Q: The target is a bacterial endonuclease: MYFVYVIKSIKYLSRYIGSTDNVDKRVNEHNNGKCRYTKGRMPWTLIYKEEFNNRSEAMKRDKFLKSGQGRKYLDDKLK
The starting antibody Fv, with heavy (H:) and light (L:) chains each numbered sequentially, is: VH: EVQLVQSGAEVKKPGASVKVSCKASGYTFTPGLMHWVRQAPGQGLEWMGRISLRSGGANYAQKFQGRVTMTRDTSISTAYMELSRLRSDDTAVYYCARETFAYWGQGTLVTVSS VL: QSVLTQPPSVSEAPRQRVTISCSGSSSNIGDNSVHWYQQLPGKAPKLLIYYNNKRPAGVSDRFSGSKSGTSASLAISGLQSEDEADYYCAAYDKSLDAWVFGGGTKLTVL

Predicted structure:
Amino acid sequence: MYFVYVIKSIKYLSRYIGSTDNVDKRVNEHNNGKCRYTKGRMPWTLIYKEEFNNRSEAMKRDKFLKSGQGRKYLDDKLK
Amino acid sequence: EVQLVQSGAEVKKPGASVKVSCKASGYTFTPGLMHWVRQAPGQGLEWMGRISLRSGGANYAQKFQGRVTMTRDTSISTAYMELSRLRSDDTAVYYCARETFAYWGQGTLVTVSS
Amino acid sequence: QSVLTQPPSVSEAPRQRVTISCSGSSSNIGDNSVHWYQQLPGKAPKLLIYYNNKRPAGVSDRFSGSKSGTSASLAISGLQSEDEADYYCAAYDKSLDAWVFGGGTKLTVL
Repeated sequence: MYFVYVIKSIKYLSRYIGSTDNVDKRVNEHNNGKCRYTKGRMPWTLIYKEEFNNRSEAMKRDKFLKSGQGRKYLDDKLK
Repeated sequence: EVQLVQSGAEVKKPGASVKVSCKASGYTFTPGLMHWVRQAPGQGLEWMGRISLRSGGANYAQKFQGRVTMTRDTSISTAYMELSRLRSDDTAVYYCARETFAYWGQGTLVTVSS
Repeated sequence: QSVLTQPPSVSEAPRQRVTISCSGSSSNIGDNSVHWYQQLPGKAPKLLIYYNNKRPAGVSDRFSGSKSGTSASLAISGLQSEDEADYYCAAYDKSLDAWVFGGGTKLTVL
């Protein structure tokens, strides 16, 4: 399986959207400063996850969630 | 809100097949997986498989491989689970579930008896 | 036998605290989040805890979850008679490419 996840910065309240086959491991990597785009706003907490059969389906959803319509969806879902 | 409404109870003889439907409703078209889980009387929850609502690609628990078929019709927001060559130990309540089992259908009792 | 192991039953007096354990392996709980479900008699399961320790809206803060290594725990404080239910843990198992549930724990409030 593959996943799309959303993490939220506890201190800065910003969100980051990614995809992975192991969400818990990936979130730990973000919180260990291993990812350029997220290290400046640690610590992060997982707030949302969607599951998919494969990477291709997850990546399509990742792209959508990063769009204006996808951000509106997340704003409504995660209030 | 997401709601999952399943087809009604069924009584089947051994060797027959059953097809349970699960209709989703709500304001959000979310691509993702529909899961099927069953529960025999007095027993625990047993995962049967999942289907991608976008692609129709399905993955089944090993126990059900060869007897279960999961399909969907996106035009009516409905998923289906068909179990063939029914045996008496297939008597159970069958559930559909979405979003990592955050939303559950009401369940469909399938009774298999001679 | 369930892939995830739970005690078959637990009981405790009202207003007390109880814990329900869920034991798995490196291919499931060790690598993946644990979710907990409450099932009242005659009802469909209801999500209680997701992503190890998070509560959905509408779930009392009397319910909490934790995970350590290949085991997880659900804690219920301030027990009330309406907490009498079956409780299930669940996780994705990478080696099986399947979701696995615990065998369930019946909670009795004395």
All structures and outcomes here are computed predictions, and no binding was measured.

Q: L:Tyr51 in CDR-L2 lies against target Leu46, Tyr48 and Lys49, hydrogen-bonding to the Lys49 backbone. L:Asp31 grazes target Asn22 and Asp24, and L:Asp97 grazes Met1. Is L:Asp31→Tyr + L:Tyr51→Gln + L:Asp97→Glu better, worse or the same for binding?

A: Far worse, by prediction, with no reliable placement on the target. Losing the ring that covers the target's strand is a plausible cause, though no edit is isolated.

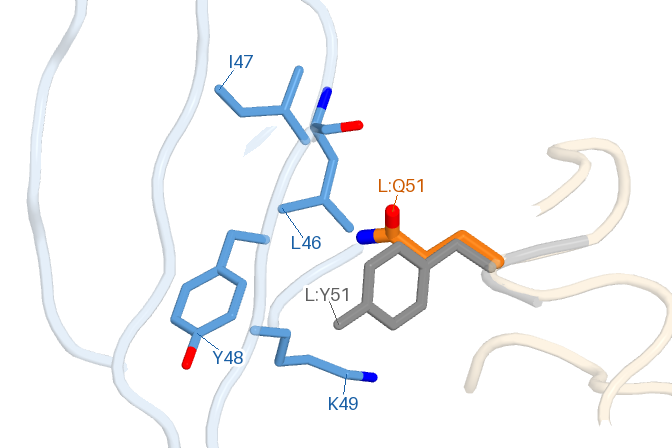
L:Tyr51→Gln on the earlier pose near target Leu46 to Lys49, with the old side chain gray, the new one orange and the target blue. In every panel, a dashed line is a polar contact in that particular model; the description keeps to bonds found in a majority of the models.

Q: H:Pro31 rests on target Arg61, H:Leu33 rests on Glu51 and Phe52, and L:Lys54 hydrogen-bonds to Thr45. What's H:Pro31→Gln + H:Leu33→Pro + L:Lys54→Pro likely to do to binding?

A: Likely diminish it greatly. No dependable pose emerges, and moving prolines around may distort the loops as well as removing contacts.

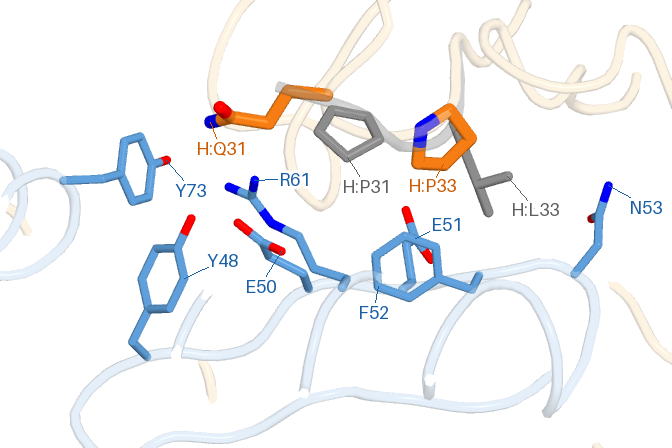
H:Leu33→Pro and H:Pro31→Gln on the earlier pose, near target Glu51, Phe52 and Arg61.

Q: H:Tyr103 brushes target Lys77, and L:Tyr51 has its bond to the Lys49 backbone. Give me a call on H:Tyr103→Phe + L:Tyr51→Phe: keep, cut or indifferent?

A: Cut; predicted binding worsens and the pose is uncertain. Both rings lose a hydroxyl, and either loss could matter.

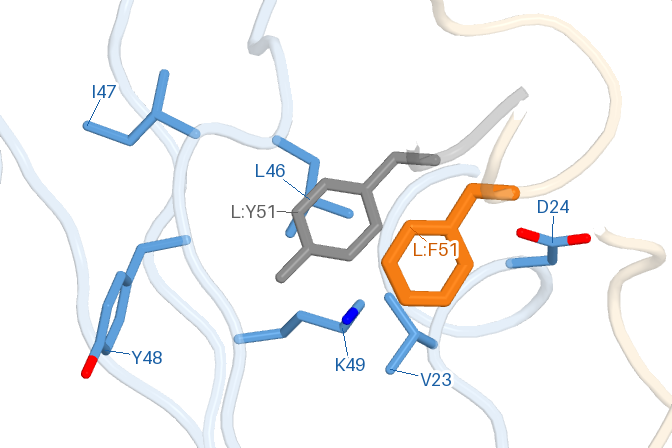
L:Tyr51→Phe with target Val23, Asp24 and Leu46 to Lys49.

Q: H:Ser52 hydrogen-bonds to target Glu57, and H:Glu99 forms a salt bridge with Lys77. How does H:Ser52→Lys + H:Glu99→Gln + L:Tyr51→Phe alter recognition?

A: Predicted recognition worsens sharply, leaving no trustworthy pose. Glutamine gives up the charge pairing, and lysine may be too long for the serine's place.

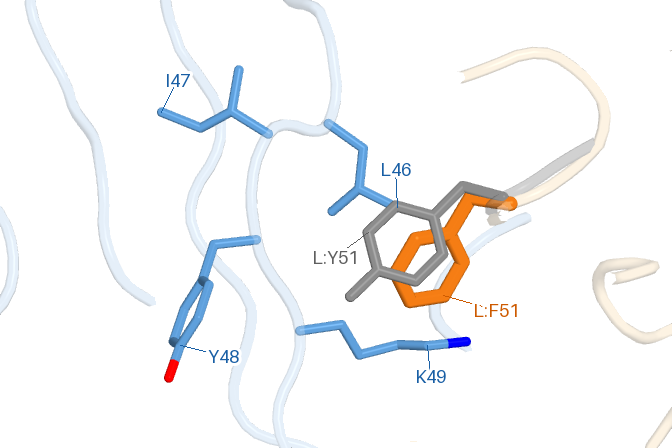
L:Tyr51→Phe on the earlier pose, beside target Leu46 to Lys49.

Q: H:Gly32 skims target Glu51 and Phe52, the H:Gly57 backbone bonds to Asn53, and L:Tyr92 lies on Met1 and bonds to its backbone. Would H:Gly32→Asn + H:Gly57→Ser + L:Tyr92→Phe bind better or worse than the running best?

A: Much worse in the model, with no settled pose. The glycine positions may lack room for side chains, and phenylalanine cannot make the tyrosine's bond.

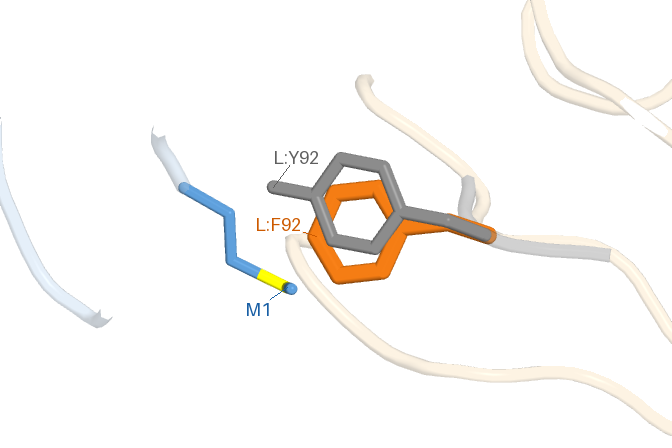
L:Tyr92→Phe on the earlier pose, next to target Met1.

Q: H:Ser55 in CDR-H2 hydrogen-bonds to target Glu57, and L:Tyr51 still covers the strand at Lys49. Is H:Ser55→Gly + L:Tyr51→Phe better, worse or the same?

A: Better, by prediction, and it becomes the running best. H:Gly55 only brushes Glu57, while L:Phe51 sits against target Val23, Leu46 and Lys49. Elsewhere, H:Thr100 gains a hydrogen bond to target Glu51, and H:Arg54 no longer crowds the like-charged Lys60. Glycine may let the loop settle, but neither edit can claim the credit alone.

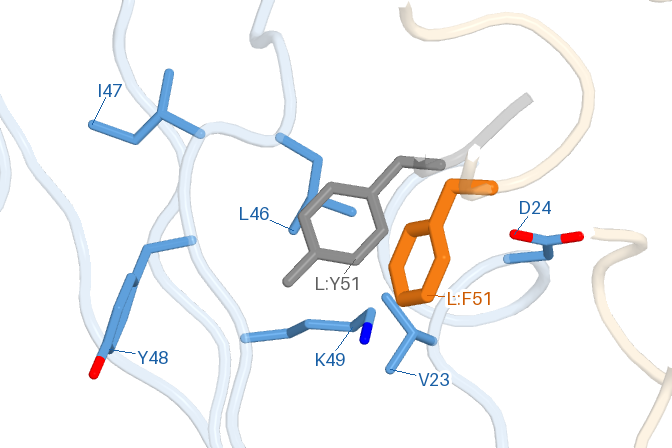
L:Tyr51→Phe among target Val23, Leu46 and Lys49.

Q: H:Pro31 contacts target Arg61, L:Ser33 hydrogen-bonds to Asp24, and L:Lys54 to Thr45. What's H:Pro31→Trp + L:Ser33→Lys + L:Lys54→Gln likely to do?

A: Likely weaken binding severely. The pose is unresolved, perhaps because two small contact residues become bulky.

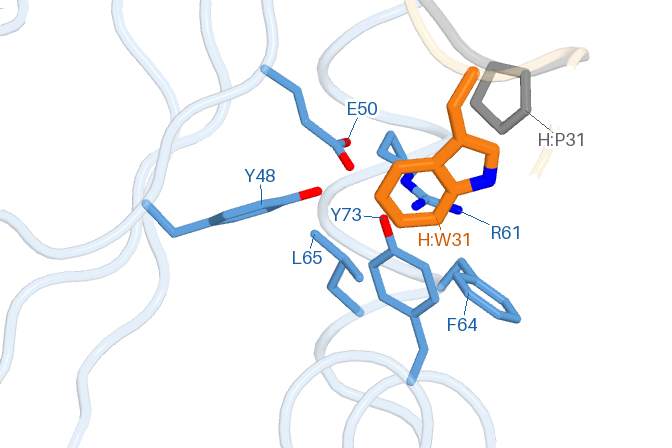
H:Pro31→Trp on the earlier pose, near target Arg61, Phe64 and Tyr73.

Q: H:Thr100 in CDR-H3 hydrogen-bonds to target Lys49 and Glu51, also reaching Glu51 through its backbone. Your call on H:Thr100→Gln?

A: Keep; predicted binding improves greatly, making this the running best. Glutamine bonds to the Lys49 backbone and lies along Lys49 and Glu51, while the backbone bond to Glu51 survives. Its longer neutral side chain probably lets it both cover the strand and bond to it. L:Phe51 also trades target Val23 for Ile47 and Tyr48, and L:Tyr92 reaches Phe3.

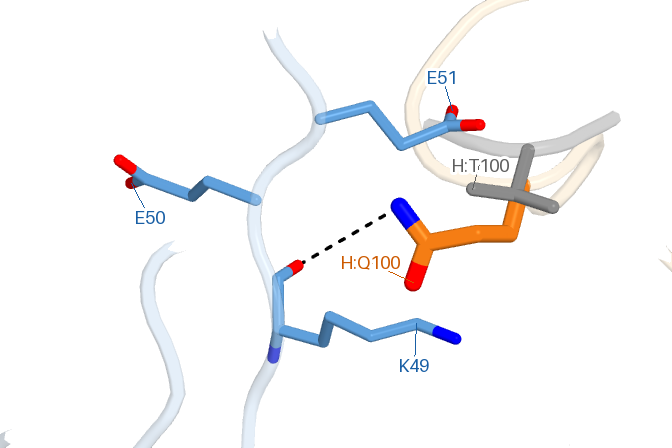
H:Thr100→Gln with target Lys49, Glu50 and Glu51.

Q: L:Asn32 in CDR-L1 makes slight contact with target Asp24. How does L:Asn32→Asp alter recognition?

A: It worsens markedly in the prediction. The binder takes a different pose, with L:Asp32 grazing target Lys79. Repulsion from Asp24 may disfavor the original placement in this background.

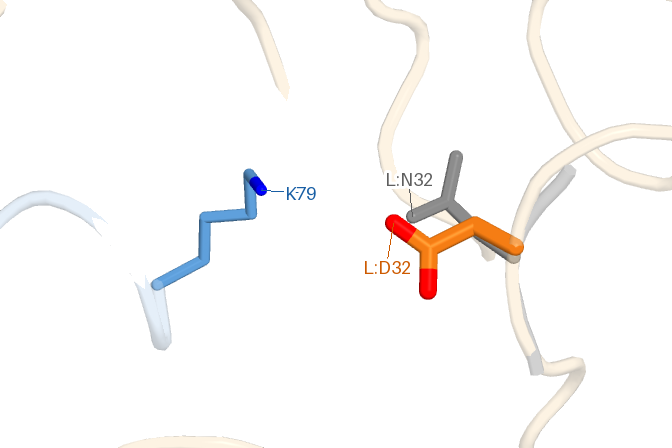
L:Asn32→Asp near target Lys79, with the old binder laid onto the new pose.

Q: H:Glu99 pairs with target Lys77, L:Phe51 covers Leu46 to Lys49, and L:Lys94 brushes Asn22. Would H:Glu99→Leu + L:Phe51→Tyr + L:Lys94→His bind better or worse?

A: Worse than the running best, as modelled. L:Tyr51 regains its bond to the Lys49 backbone, but H:Leu99 swaps the salt bridge for contact with target Tyr48, and L:His94 finds no lasting partner. The lost charge pair may outweigh the restored bond.

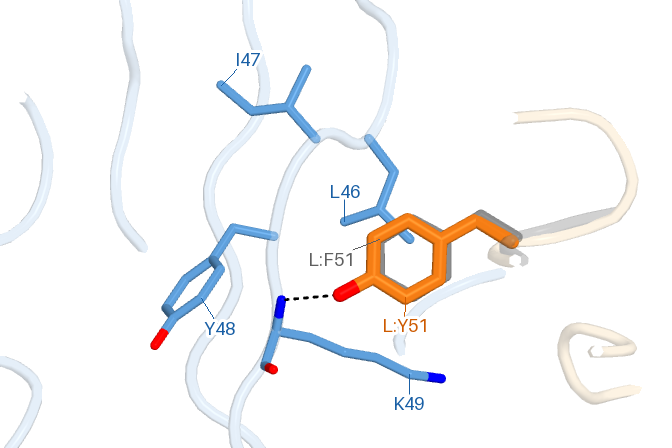
L:Phe51→Tyr against target Leu46 to Lys49.

Q: H:Tyr103 lightly touches target Lys77, as L:Asn32 does Asp24. Is H:Tyr103→Phe + L:Asn32→Asp better, worse or the same?

A: Far worse, by prediction. The pose changes, putting H:Phe103 on target Leu13 and leaving L:Asp32 without a stable contact. The aspartate alone already displaced the binder, so the phenylalanine's share is unclear.

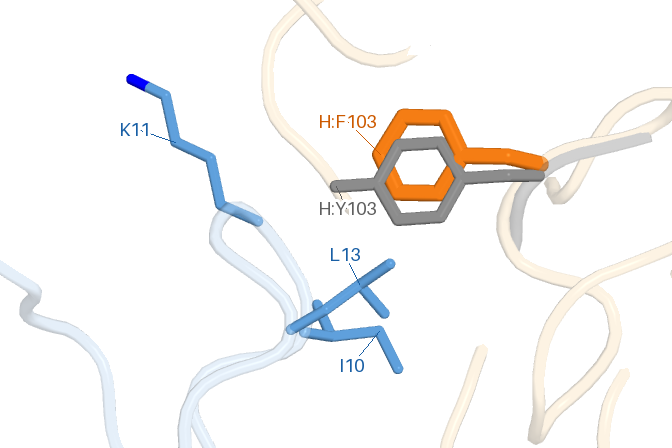
H:Tyr103→Phe near target Ile10, Lys11 and Leu13, with the old binder laid onto the new pose.

Q: L:Asp31 skims target Asn22 and Asp24. What's L:Asp31→Glu likely to do to binding?

A: Likely nothing much, so the running best stays. Glutamate skims the same residues with the same charge, and this edge position seems to tolerate the extra length.

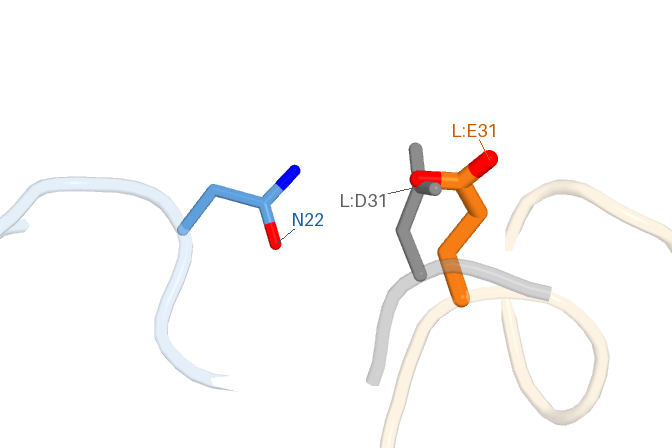
L:Asp31→Glu beside target Asn22.

Q: H:Ser52 bonds to target Glu57, while L:Asp31 has only those light contacts. Keep, cut or indifferent on H:Ser52→Val + L:Asp31→Gly?

A: Cut; predicted binding falls steeply, with no credible pose. Valine has no hydroxyl to offer Glu57, though glycine could also loosen CDR-L1.

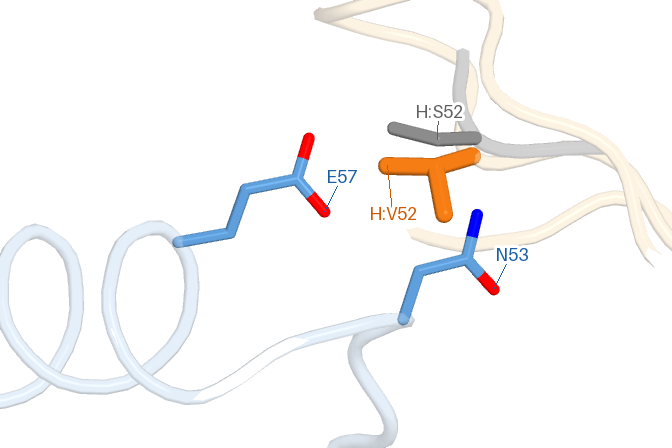
H:Ser52→Val on the earlier pose, near target Asn53 and Glu57.

Q: L:Asp31 and L:Asn32 both border target Asp24. How does L:Asp31→Glu + L:Asn32→Asp alter recognition?

A: Modelled recognition becomes much poorer, and the placement is unreliable. The glutamate was harmless alone and the aspartate was not, which points to the added charge at L:32.

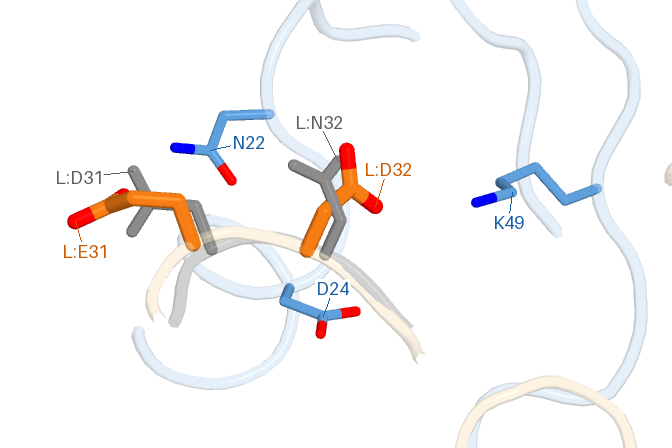
L:Asp31→Glu and L:Asn32→Asp on the earlier pose, near target Asn22, Asp24 and Lys49.

Q: H:Arg54 and L:Asp93 have no consistent target contact, and L:Asn32 grazes target Asp24. Would H:Arg54→Leu + L:Asn32→Asp + L:Asp93→Val bind better or worse?

A: Better, in the prediction, and it becomes the running best. L:Asp32 is still near the like-charged Asp24 but now forms a salt bridge with target Lys49, and L:Lys94 gains one with Asp21. H:Leu54 brushes target Lys60, while L:Val93 makes no regular contact. Removing the acid at L:93 may make room electrostatically for one at L:32, but the leucine could also contribute.

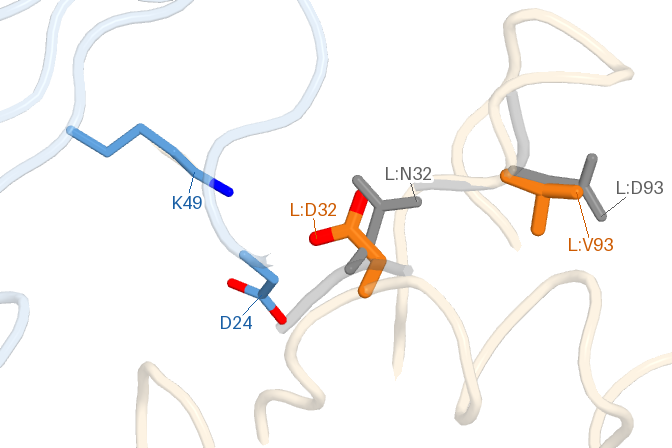
L:Asn32→Asp and L:Asp93→Val with target Asp24 and Lys49.

Q: H:Gln100 holds target Lys49 and Glu51, L:Asp32 pairs with Lys49, and L:Asp31 skims Asn22 and Asp24. Is H:Gln100→Asp + L:Asp31→Phe + L:Asp32→Tyr better, worse or the same?

A: Far worse, as computed, with no convincing pose. The salt bridge cannot form, and a short acid at H:100 would probably repel Glu51.

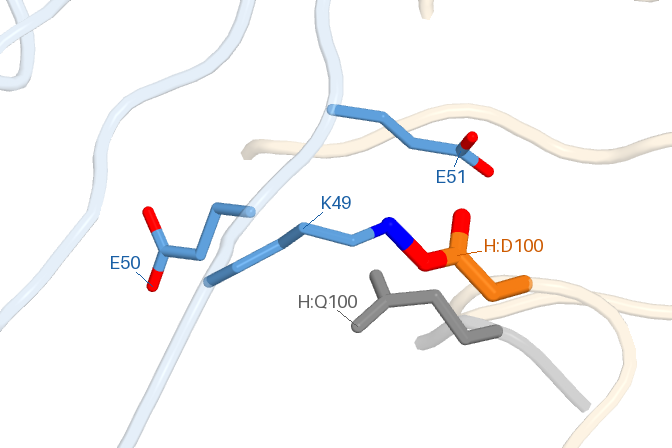
H:Gln100→Asp with target Lys49, Glu50 and Glu51.

Q: L:Asp32 bridges to target Lys49, the framework residue L:Tyr50 grazes Ile47, and L:Asp97 grazes Met1. What's L:Asp32→Ile + L:Tyr50→Arg + L:Asp97→Glu likely to do?

A: Likely diminish binding. L:Glu97 bonds to the Met1 backbone and L:Arg50 still grazes Ile47, but L:Ile32 merely brushes target Asp24. Losing the salt bridge may cost more than the new bond and relief from repulsion return.

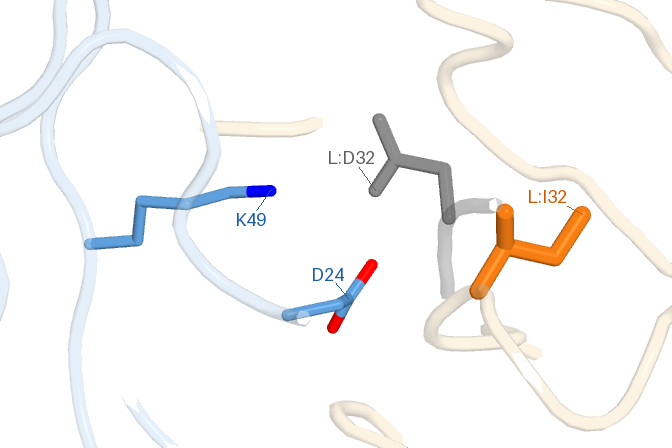
L:Asp32→Ile near target Asp24 and Lys49.

Q: Which design is best overall?

A: The one carrying H:Arg54→Leu + H:Ser55→Gly + H:Thr100→Gln + L:Asn32→Asp + L:Tyr51→Phe + L:Asp93→Val. It is predicted to bind far better than the start, with a confidently modelled interface.
Its sequence is: VH: EVQLVQSGAEVKKPGASVKVSCKASGYTFTPGLMHWVRQAPGQGLEWMGRISLLGGGANYAQKFQGRVTMTRDTSISTAYMELSRLRSDDTAVYYCAREQFAYWGQGTLVTVSS VL: QSVLTQPPSVSEAPRQRVTISCSGSSSNIGDDSVHWYQQLPGKAPKLLIYFNNKRPAGVSDRFSGSKSGTSASLAISGLQSEDEADYYCAAYVKSLDAWVFGGGTKLTVL

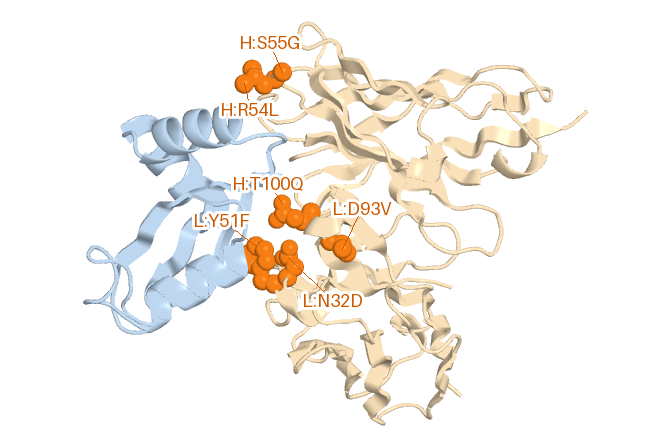
The final complex, with the target pale blue, the binder pale orange and the changed side chains as orange spheres.

Q: What does this target want from a binder?

A: The predictions favor covering the target's strand from Leu46 to Phe52, with an aromatic ring at L:51, a leucine at H:33 and a long, neutral hydrogen-bonding side chain at H:100. That glutamine is the only gain traced to a single edit. H:His35 and L:Trp99 supply hydrogen bonds to target Glu51, and L:Tyr92 covers Met1 and Phe3.

Around this center, they favor small residues at H:52, H:55 and H:57 facing target Glu57 and Asn53, and serine at L:33 facing Asp24. Opposite charges pair at the edges: H:Glu99 with target Lys77, L:Lys67 with Asp24, and L:Lys94 with Asp21. An acid at L:32 pairs with target Lys49, but is favored only alongside H:Leu54 and L:Val93.

They disfavor adding that acid alone. Judging from combined edits, they also disfavor new prolines at contact positions, bulk in place of small contact residues, an acid at H:100 and loss of the charge at H:99.